User: The target is the S1 motif domain of translation initiation factor 2 subunit alpha from Archaeoglobus fulgidus: GEIVIGTVKRVLDFGAFVSLDEYEGREGMVHISEVASGWIKDIREHVKKGQKVICKVLDVNPKRGHIDLSIK

The starting design is a 90-residue minibinder: SLQEREAQKMFERLVDQAARAVLEKGKSPEERERKARRNAQQVADVLLERNGGHVSLKVGGSTEYVELSPEALFEVSFNTIMRKVRKALQ

Co-folded model of the target and the binder:
Amino acid sequence: GEIVIGTVKRVLDFGAFVSLDEYEGREGMVHISEVASGWIKDIREHVKKGQKVICKVLDVNPKRGHIDLSIK
Amino acid sequence: SLQEREAQKMFERLVDQAARAVLEKGKSPEERERKARRNAQQVADVLLERNGGHVSLKVGGSTEYVELSPEALFEVSFNTIMRKVRKALQ
């Protein structure tokens, strides 16, 4: 549940990579289902490369090194 | 190598998330396949971008990493996504 500030680095049809501004070198991913409340036709209508976002940390997998984020 | 392990982890993460999105948004077999093709291309592009154009993965049950051409990387990504989608629909 931690709240972090991130910067969108790469936008895919199914999600976005977000660097964590407060944690240099750390990166998470936001799945399209976590981008906004409700159904999303096009992720690019909601997030853009370079956009600052406030994220909630959903999961940190220490073995895989994955950070899952939500911006809804 | 460390680079190969990290590429493999990223591949597995990306194809899992791509397949999940296909299941959530694809309303027909034809739409799911079309979305899977677009997602597979993006998986391949990200992997190539992050690995300097040289991506090696374990494929076909192999225990060894094999460097894949961009075209082969796309095909492996697409087949993996579709396999996950089909399994989830059983």
């Amino acid at each position: 549940g931690e709240i972090v500030i991130g910067t969108v680095k790469r936008v895919l049809d199914f999600g976005a990579f977000v660097s964590l501004d407060e944690y240099e070198g750390r990166e998470g991913m936001v799945h399209i289902s976590e981008v906004a409340s409700g159904w999303i036709k096009d992720i690019r209508e909601h997030v853009k490369k370079g956009q600052k976002v406030i994220c909630k940390v959903l999961d940190v997998n220490p073995k895989r090194g994955h950070i899952d984020l939500s911006i809804k | 190598s460390l680079q190969e392990r990290e590429a493999q982890k990223m591949f597995e993460r990306l194809v899992d998330q791509a397949a999940r999105a296909v299941l959530e948004k694809g309303k027909s077999p034809e739409e799911r396949e079309r979305k899977a093709r677009r997602n597979a291309q993006q998986v391949a592009d990200v992997l190539l971008e992050r690995n300097g154009g040289h991506v090696s993965l374990k494929v076909g049950g192999s225990t060894e990493y094999v460097e894949l051409s961009p075209e082969a990387l796309f095909e492996v990504s697409f087949n993996t996504i579709m396999r996950k989608v089909r399994k989830a629909l059983q």

Where do they meet?

Advisor: Two binder helices cover a hydrophobic patch formed by the target's Leu12, Phe14, Phe17 and Met29. At its rim, helix 1 reaches target His31, His66 and Asp68, while helix 2 meets target Arg10, Asp13 and Glu27. All structures and outcomes here are computed, not measured. Each variant is compared with the reference, the best design so far.

User: What does p.Arg13Phe + p.Arg38Asn + p.Arg50Tyr do to the binder?

Advisor: Predicted binding is weaker. The three arginines form salt bridges with target Asp68, Asp13 and Glu27, respectively. The new Phe13 rests against target Met29 and His66, and Tyr50 hydrogen-bonds to Glu27, but these contacts probably cannot replace the lost charge pairs.

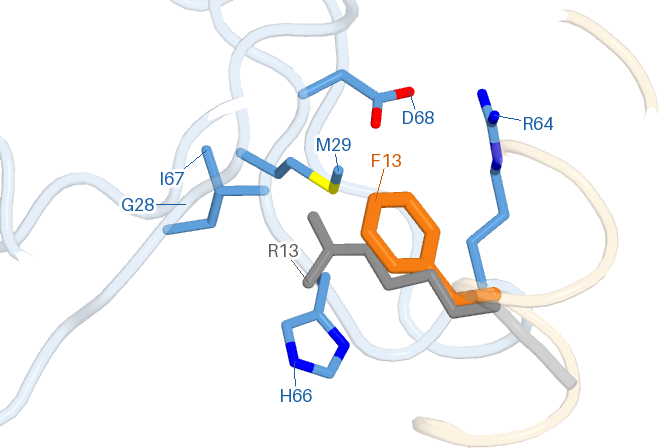
The edit p.Arg13Phe near target Met29, His66 and Asp68, with the old side chain gray, the new one orange and target residues blue. The close-ups each come from a single predicted structure, whose polar contacts are dashed; the discussion ignores those that don't recur across predictions.

User: And p.Glu49Gln?

Advisor: It ranks about the same, so the reference stays. On helix 2, a salt bridge to target Arg10 becomes a hydrogen bond, suggesting that a neutral polar partner suffices.

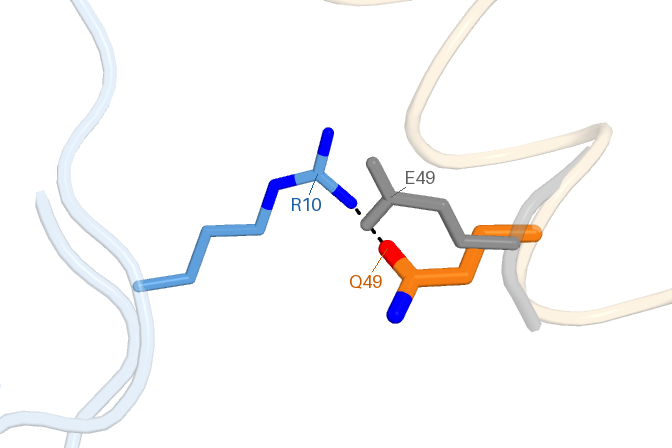
The edit p.Glu49Gln beside target Arg10.

User: What about p.Gln17Met?

Advisor: The modelled interaction gets stronger, and this becomes the reference. Both residues sit on helix 1 against target Phe14, Met29 and His31, with a backbone hydrogen bond to His31. Methionine plausibly suits these largely nonpolar neighbours better than an amide does. Binder Arg13 also gains contact with target Met29.

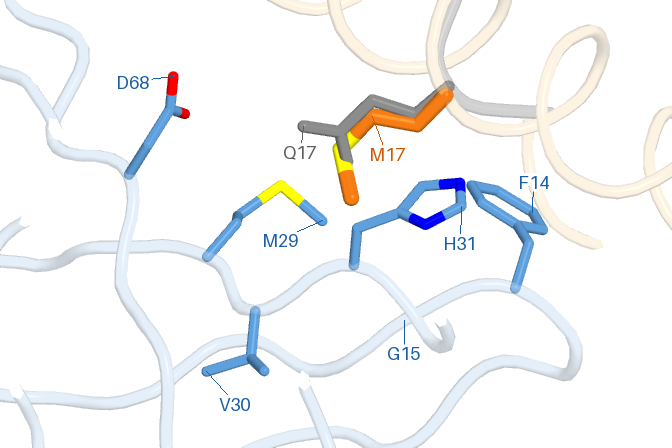
The edit p.Gln17Met among target Phe14, Met29 and His31.

User: How does p.Lys25Asn + p.Val46Met fare?

Advisor: It ranks lower. Binder residue 25 trades a hydrogen bond to the target's Ile40 backbone for one to Trp39. Residue 46 keeps target Phe17 but leaves Leu12 for Arg10, and binder Arg50 loses its contact with Phe17. Either edit could be responsible.

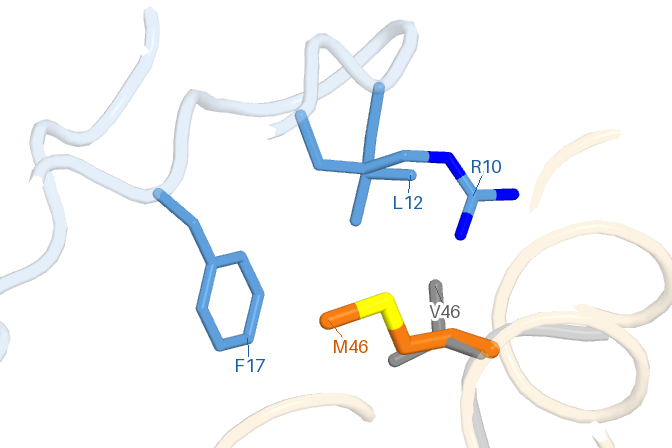
The edit p.Val46Met with target Arg10, Leu12 and Phe17.

User: What happens with p.Met17Tyr + p.Arg20His + p.Val46Phe?

Advisor: Predicted binding is much weaker. Binder Tyr17 adds hydrogen bonds to target Asp68 and the Met29 backbone, and His20 still meets target His31. However, binder Phe46 exchanges target Leu12 for Arg10, and binder Leu14 loses target Phe17. The bulky rings may disturb the central packing.

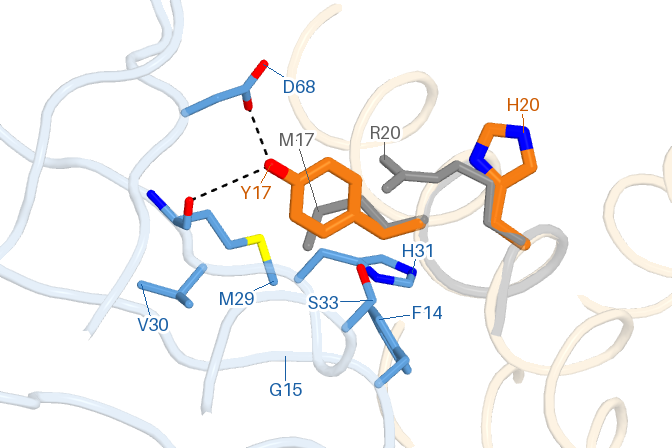
The edits p.Met17Tyr + p.Arg20His near target Met29, His31 and Asp68.

User: And p.Arg13His + p.Ala21Gln + p.Gln42Trp?

Advisor: This ranks far lower. In the reference, Arg13 pairs with target Asp68, Ala21 touches target Phe14, and Gln42 hydrogen-bonds to target Asp13. The variant cannot be placed reliably, so its contacts are unknown and no single edit takes the blame.

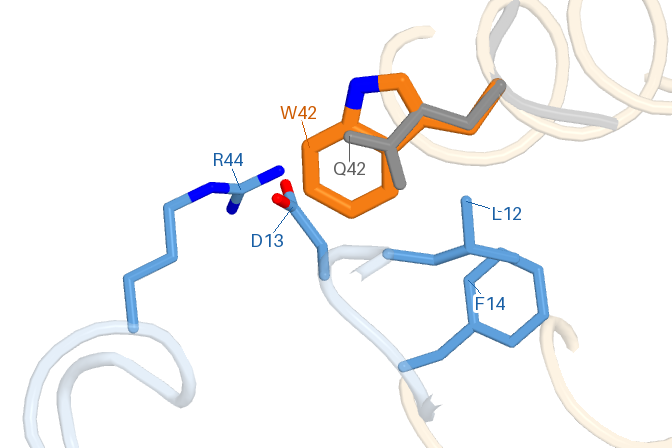
The edit p.Gln42Trp, overlaid on the reference pose, near target Leu12, Asp13 and Phe14.

User: What does p.Met17Val do?

Advisor: The modelled interaction gets much weaker. Valine still touches target Phe14, Met29 and His31, but the backbone hydrogen bond to His31 disappears. A short, beta-branched residue probably fills this space poorly, and it is also less suited to a helix.

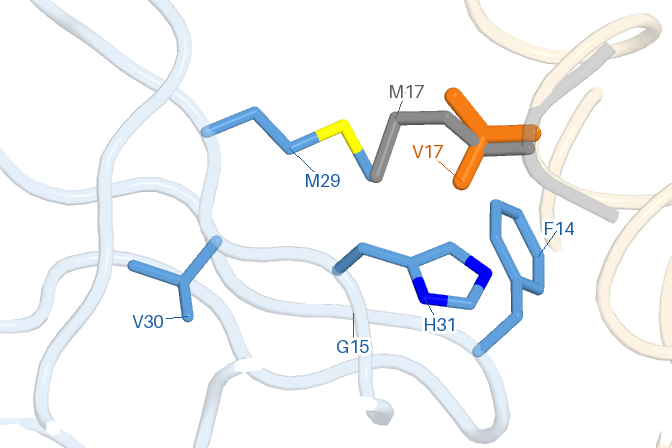
The edit p.Met17Val among target Phe14, Met29 and His31.

User: How about p.Gln42His?

Advisor: Predicted binding is far weaker. Histidine stays against target Leu12 and Asp13 but loses glutamine's hydrogen bonds to the Asp13 backbone and side chain. As this is the only edit, those bonds appear important for anchoring helix 2.

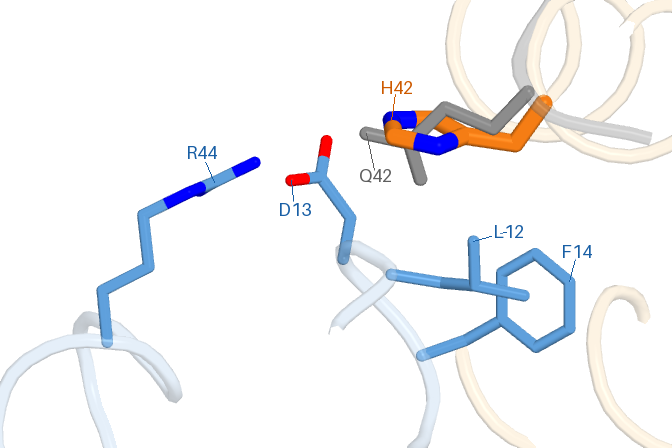
The edit p.Gln42His beside target Leu12 and Asp13.

User: And p.Arg20Ala + p.Ala21Leu?

Advisor: The pair ranks lower. Binder Ala20 hardly reaches target His31, while Leu21 touches target Asp13 as well as Phe14. Despite new contacts elsewhere, including a salt bridge from binder Lys35 to Asp13, binder Met17 and Lys25 lose their hydrogen bonds to the target. Helix 1 may sit differently.

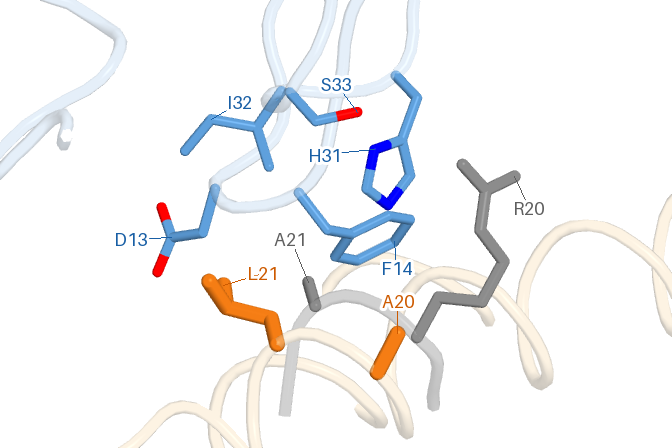
The edits p.Arg20Ala + p.Ala21Leu near target Asp13, Phe14 and His31.

User: What comes of p.Arg13Trp + p.Asn39Tyr?

Advisor: Predicted binding is essentially unchanged, and neither edit is kept. Binder Trp13 spreads across target Gly28, Met29, His66 and Ile67, with a hydrogen bond to Asp68 replacing the salt bridge. Binder Tyr39 keeps target Phe14 and adds Asp13. Broader packing may offset the lost charge pair.

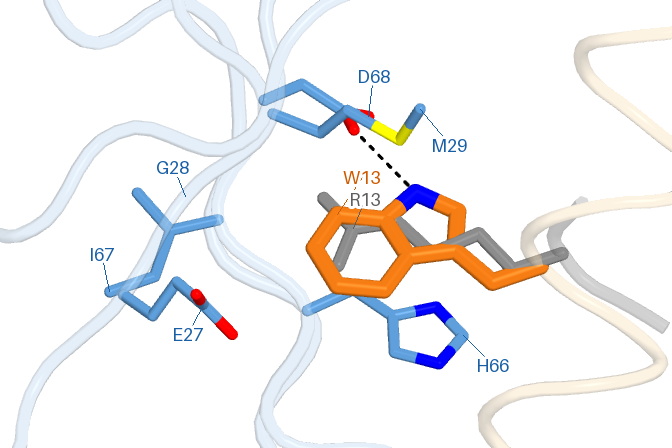
The edit p.Arg13Trp with target Met29, His66, Ile67 and Asp68.

User: What about p.Gln42Arg + p.Glu49Tyr?

Advisor: It ranks much lower. The edits replace the helix 2 partners of target Asp13 and Arg10, and no dependable pose emerges. Losing Gln42 is a plausible cause, given the histidine variant, but it is not isolated here.

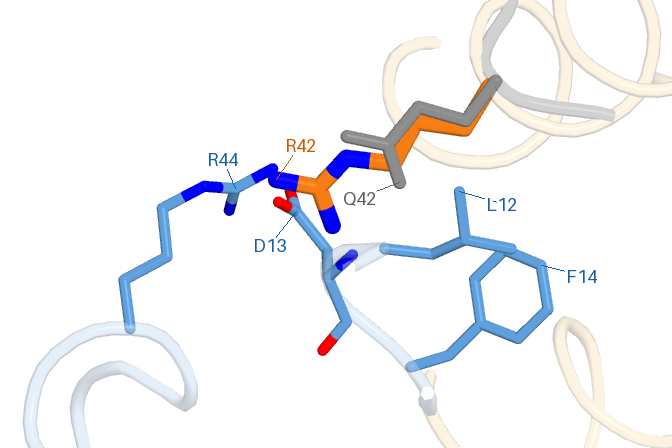
The edit p.Gln42Arg, overlaid on the reference pose, near target Asp13 and Arg44.

User: And p.Lys9Arg + p.Arg50Trp?

Advisor: The modelled interaction gets far weaker. Binder residue 9 loses its hydrogen bond to the target's Lys63 backbone and lies against His66 and Arg64, where like charges may repel. Binder Trp50 only grazes target Glu27, giving up both that salt bridge and the contact with target Phe17.

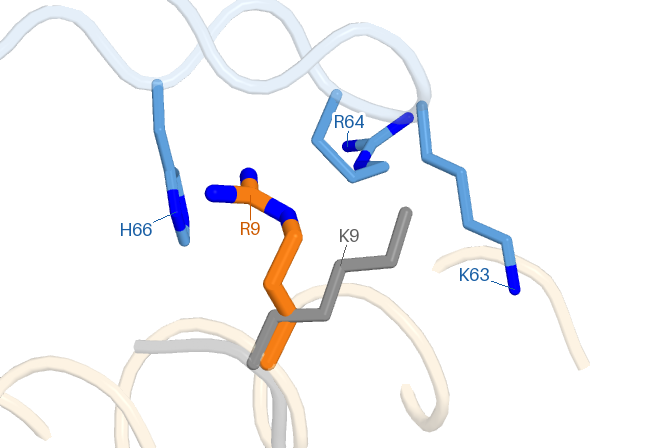
The edit p.Lys9Arg near target Lys63, Arg64 and His66.

User: How does p.Met17Asn + p.Arg20Ser compare?

Advisor: Predicted binding is weaker. Binder residues 17 and 13 both lose target Met29, and Ser20 scarcely reaches target His31. The new side chains seem too short to cover this surface.

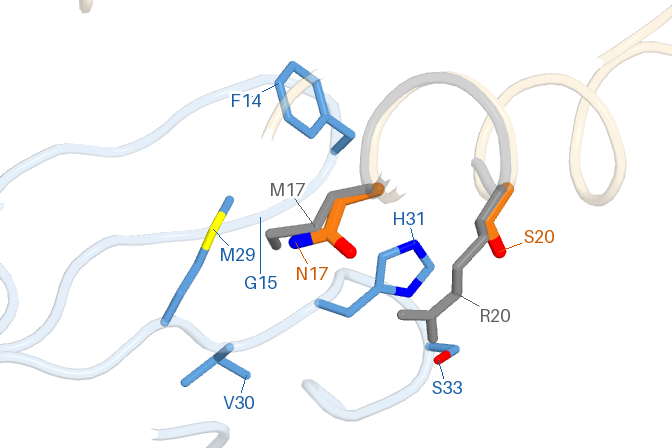
The edits p.Met17Asn + p.Arg20Ser near target Phe14, Met29 and His31.

User: What about p.Met17Leu + p.Glu24Lys?

Advisor: This variant ranks lower. Leucine keeps methionine's contacts, but binder Arg13 loses target Met29. Residue 24 remains peripheral, with lysine brushing target Ser33 and Trp39. Branching at position 17 may fit less well, though the charge reversal could also contribute.

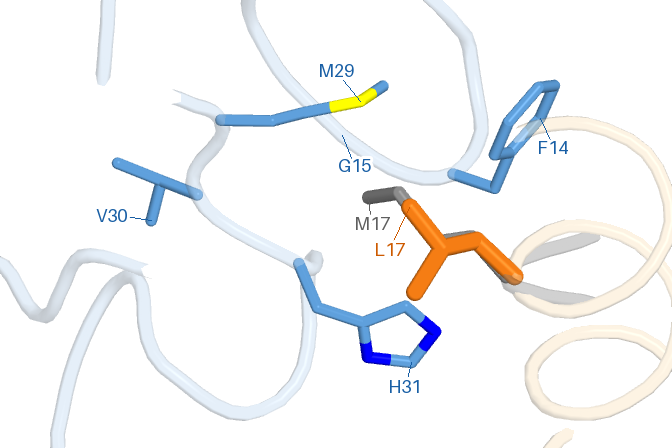
The edit p.Met17Leu among target Phe14, Met29 and His31.

User: And p.Lys9Asn + p.Met10Leu + p.Glu24Val?

Advisor: Predicted binding is stronger, and all three edits enter the reference. Binder Asn9 touches and hydrogen-bonds to target Arg64 instead of bonding to the Lys63 backbone. Leu10 keeps target Phe17, Val24 makes no lasting contact, and binder Lys25 gains a hydrogen bond to the target's Lys41 backbone. Removing a positive charge near Arg64 may help, but that edit is not tested alone.

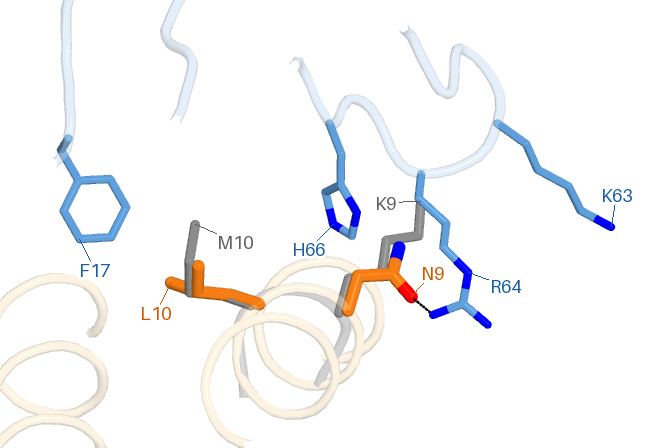
The edits p.Lys9Asn + p.Met10Leu with target Phe17, Lys63 and Arg64.

User: What does p.Leu10Met do?

Advisor: The ranking is about level, so Leu10 stays. Either side chain rests on target Phe17, suggesting that the preceding gain comes from position 9, position 24 or both.

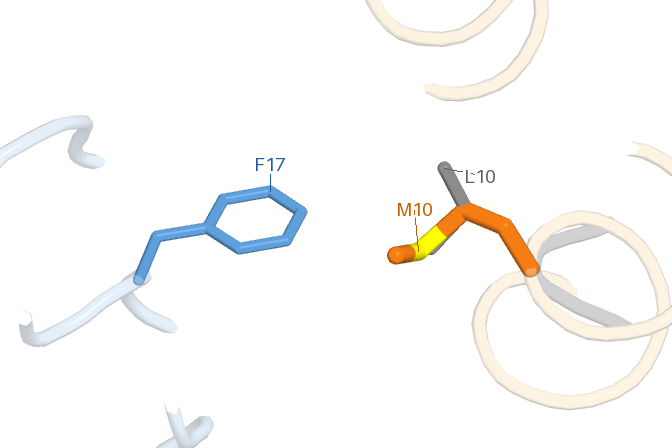
The edit p.Leu10Met beside target Phe17.

User: How about p.Val24Leu + p.Val43Ile?

Advisor: The modelled interaction gets stronger, and both edits are kept. Binder Leu24 just reaches target Ser33, while Ile43 on helix 2 meets target Phe14, as valine does. Fuller packing or leucine's preference for helices could help, but the contacts do not settle the cause.

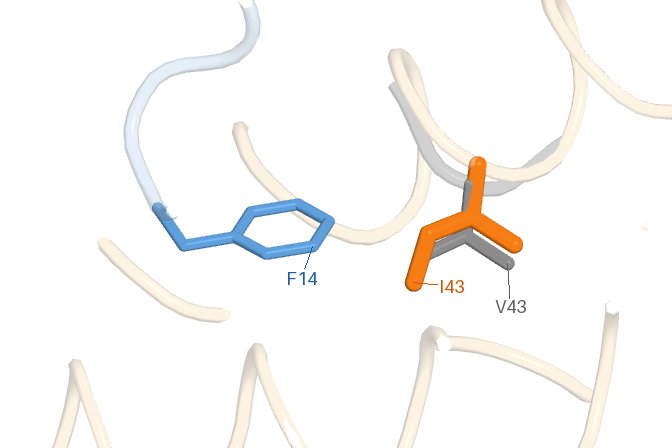
The edit p.Val43Ile beside target Phe14.

User: Which design ranks highest overall?

Advisor: The one carrying p.Lys9Asn + p.Met10Leu + p.Gln17Met + p.Glu24Leu + p.Val43Ile. It ranks far higher than the start, with a confidently predicted interface.

Its sequence is: SLQEREAQNLFERLVDMAARAVLLKGKSPEERERKARRNAQQIADVLLERNGGHVSLKVGGSTEYVELSPEALFEVSFNTIMRKVRKALQ

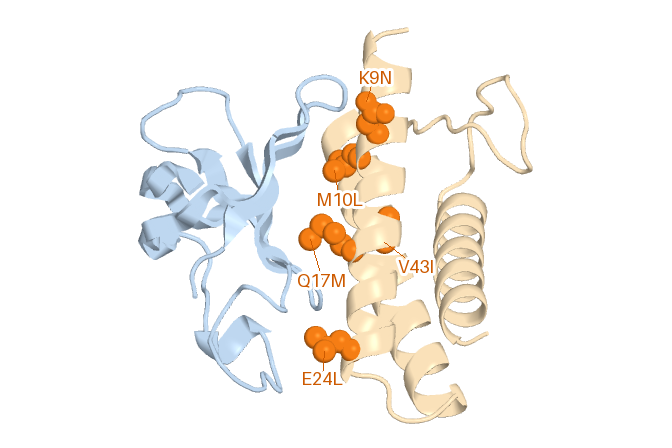
The final complex, with the target pale blue, the binder pale orange and side chains that differ from the start as orange spheres.

User: What does this target want from a binder?

Advisor: The predictions favor a closely fitted nonpolar face, with binder Leu10, Leu14, Met17, Ala18, Ala21, Ile43 and Val46 covering target Leu12, Phe14, Phe17 and Met29. Flexible, unbranched methionine does best among the residues tried at 17, while position 10 accepts leucine or methionine.

Around that face, they favor Gln42 for its hydrogen bonds to target Asp13, Arg20 against target His31, and Lys25 reaching the target's loop backbone. Arginines at 13, 38 and 50 complement the target's acidic residues, although Trp13 is tolerated alongside Tyr39. Position 49 can be glutamate or glutamine.

They disfavor valine at 17 and histidine at 42 most clearly. With less certainty, because those edits come in combinations, they also argue against bulky residues at 21 and 46, short ones at 20, aromatics at 50, and arginine at 9 beside target Arg64.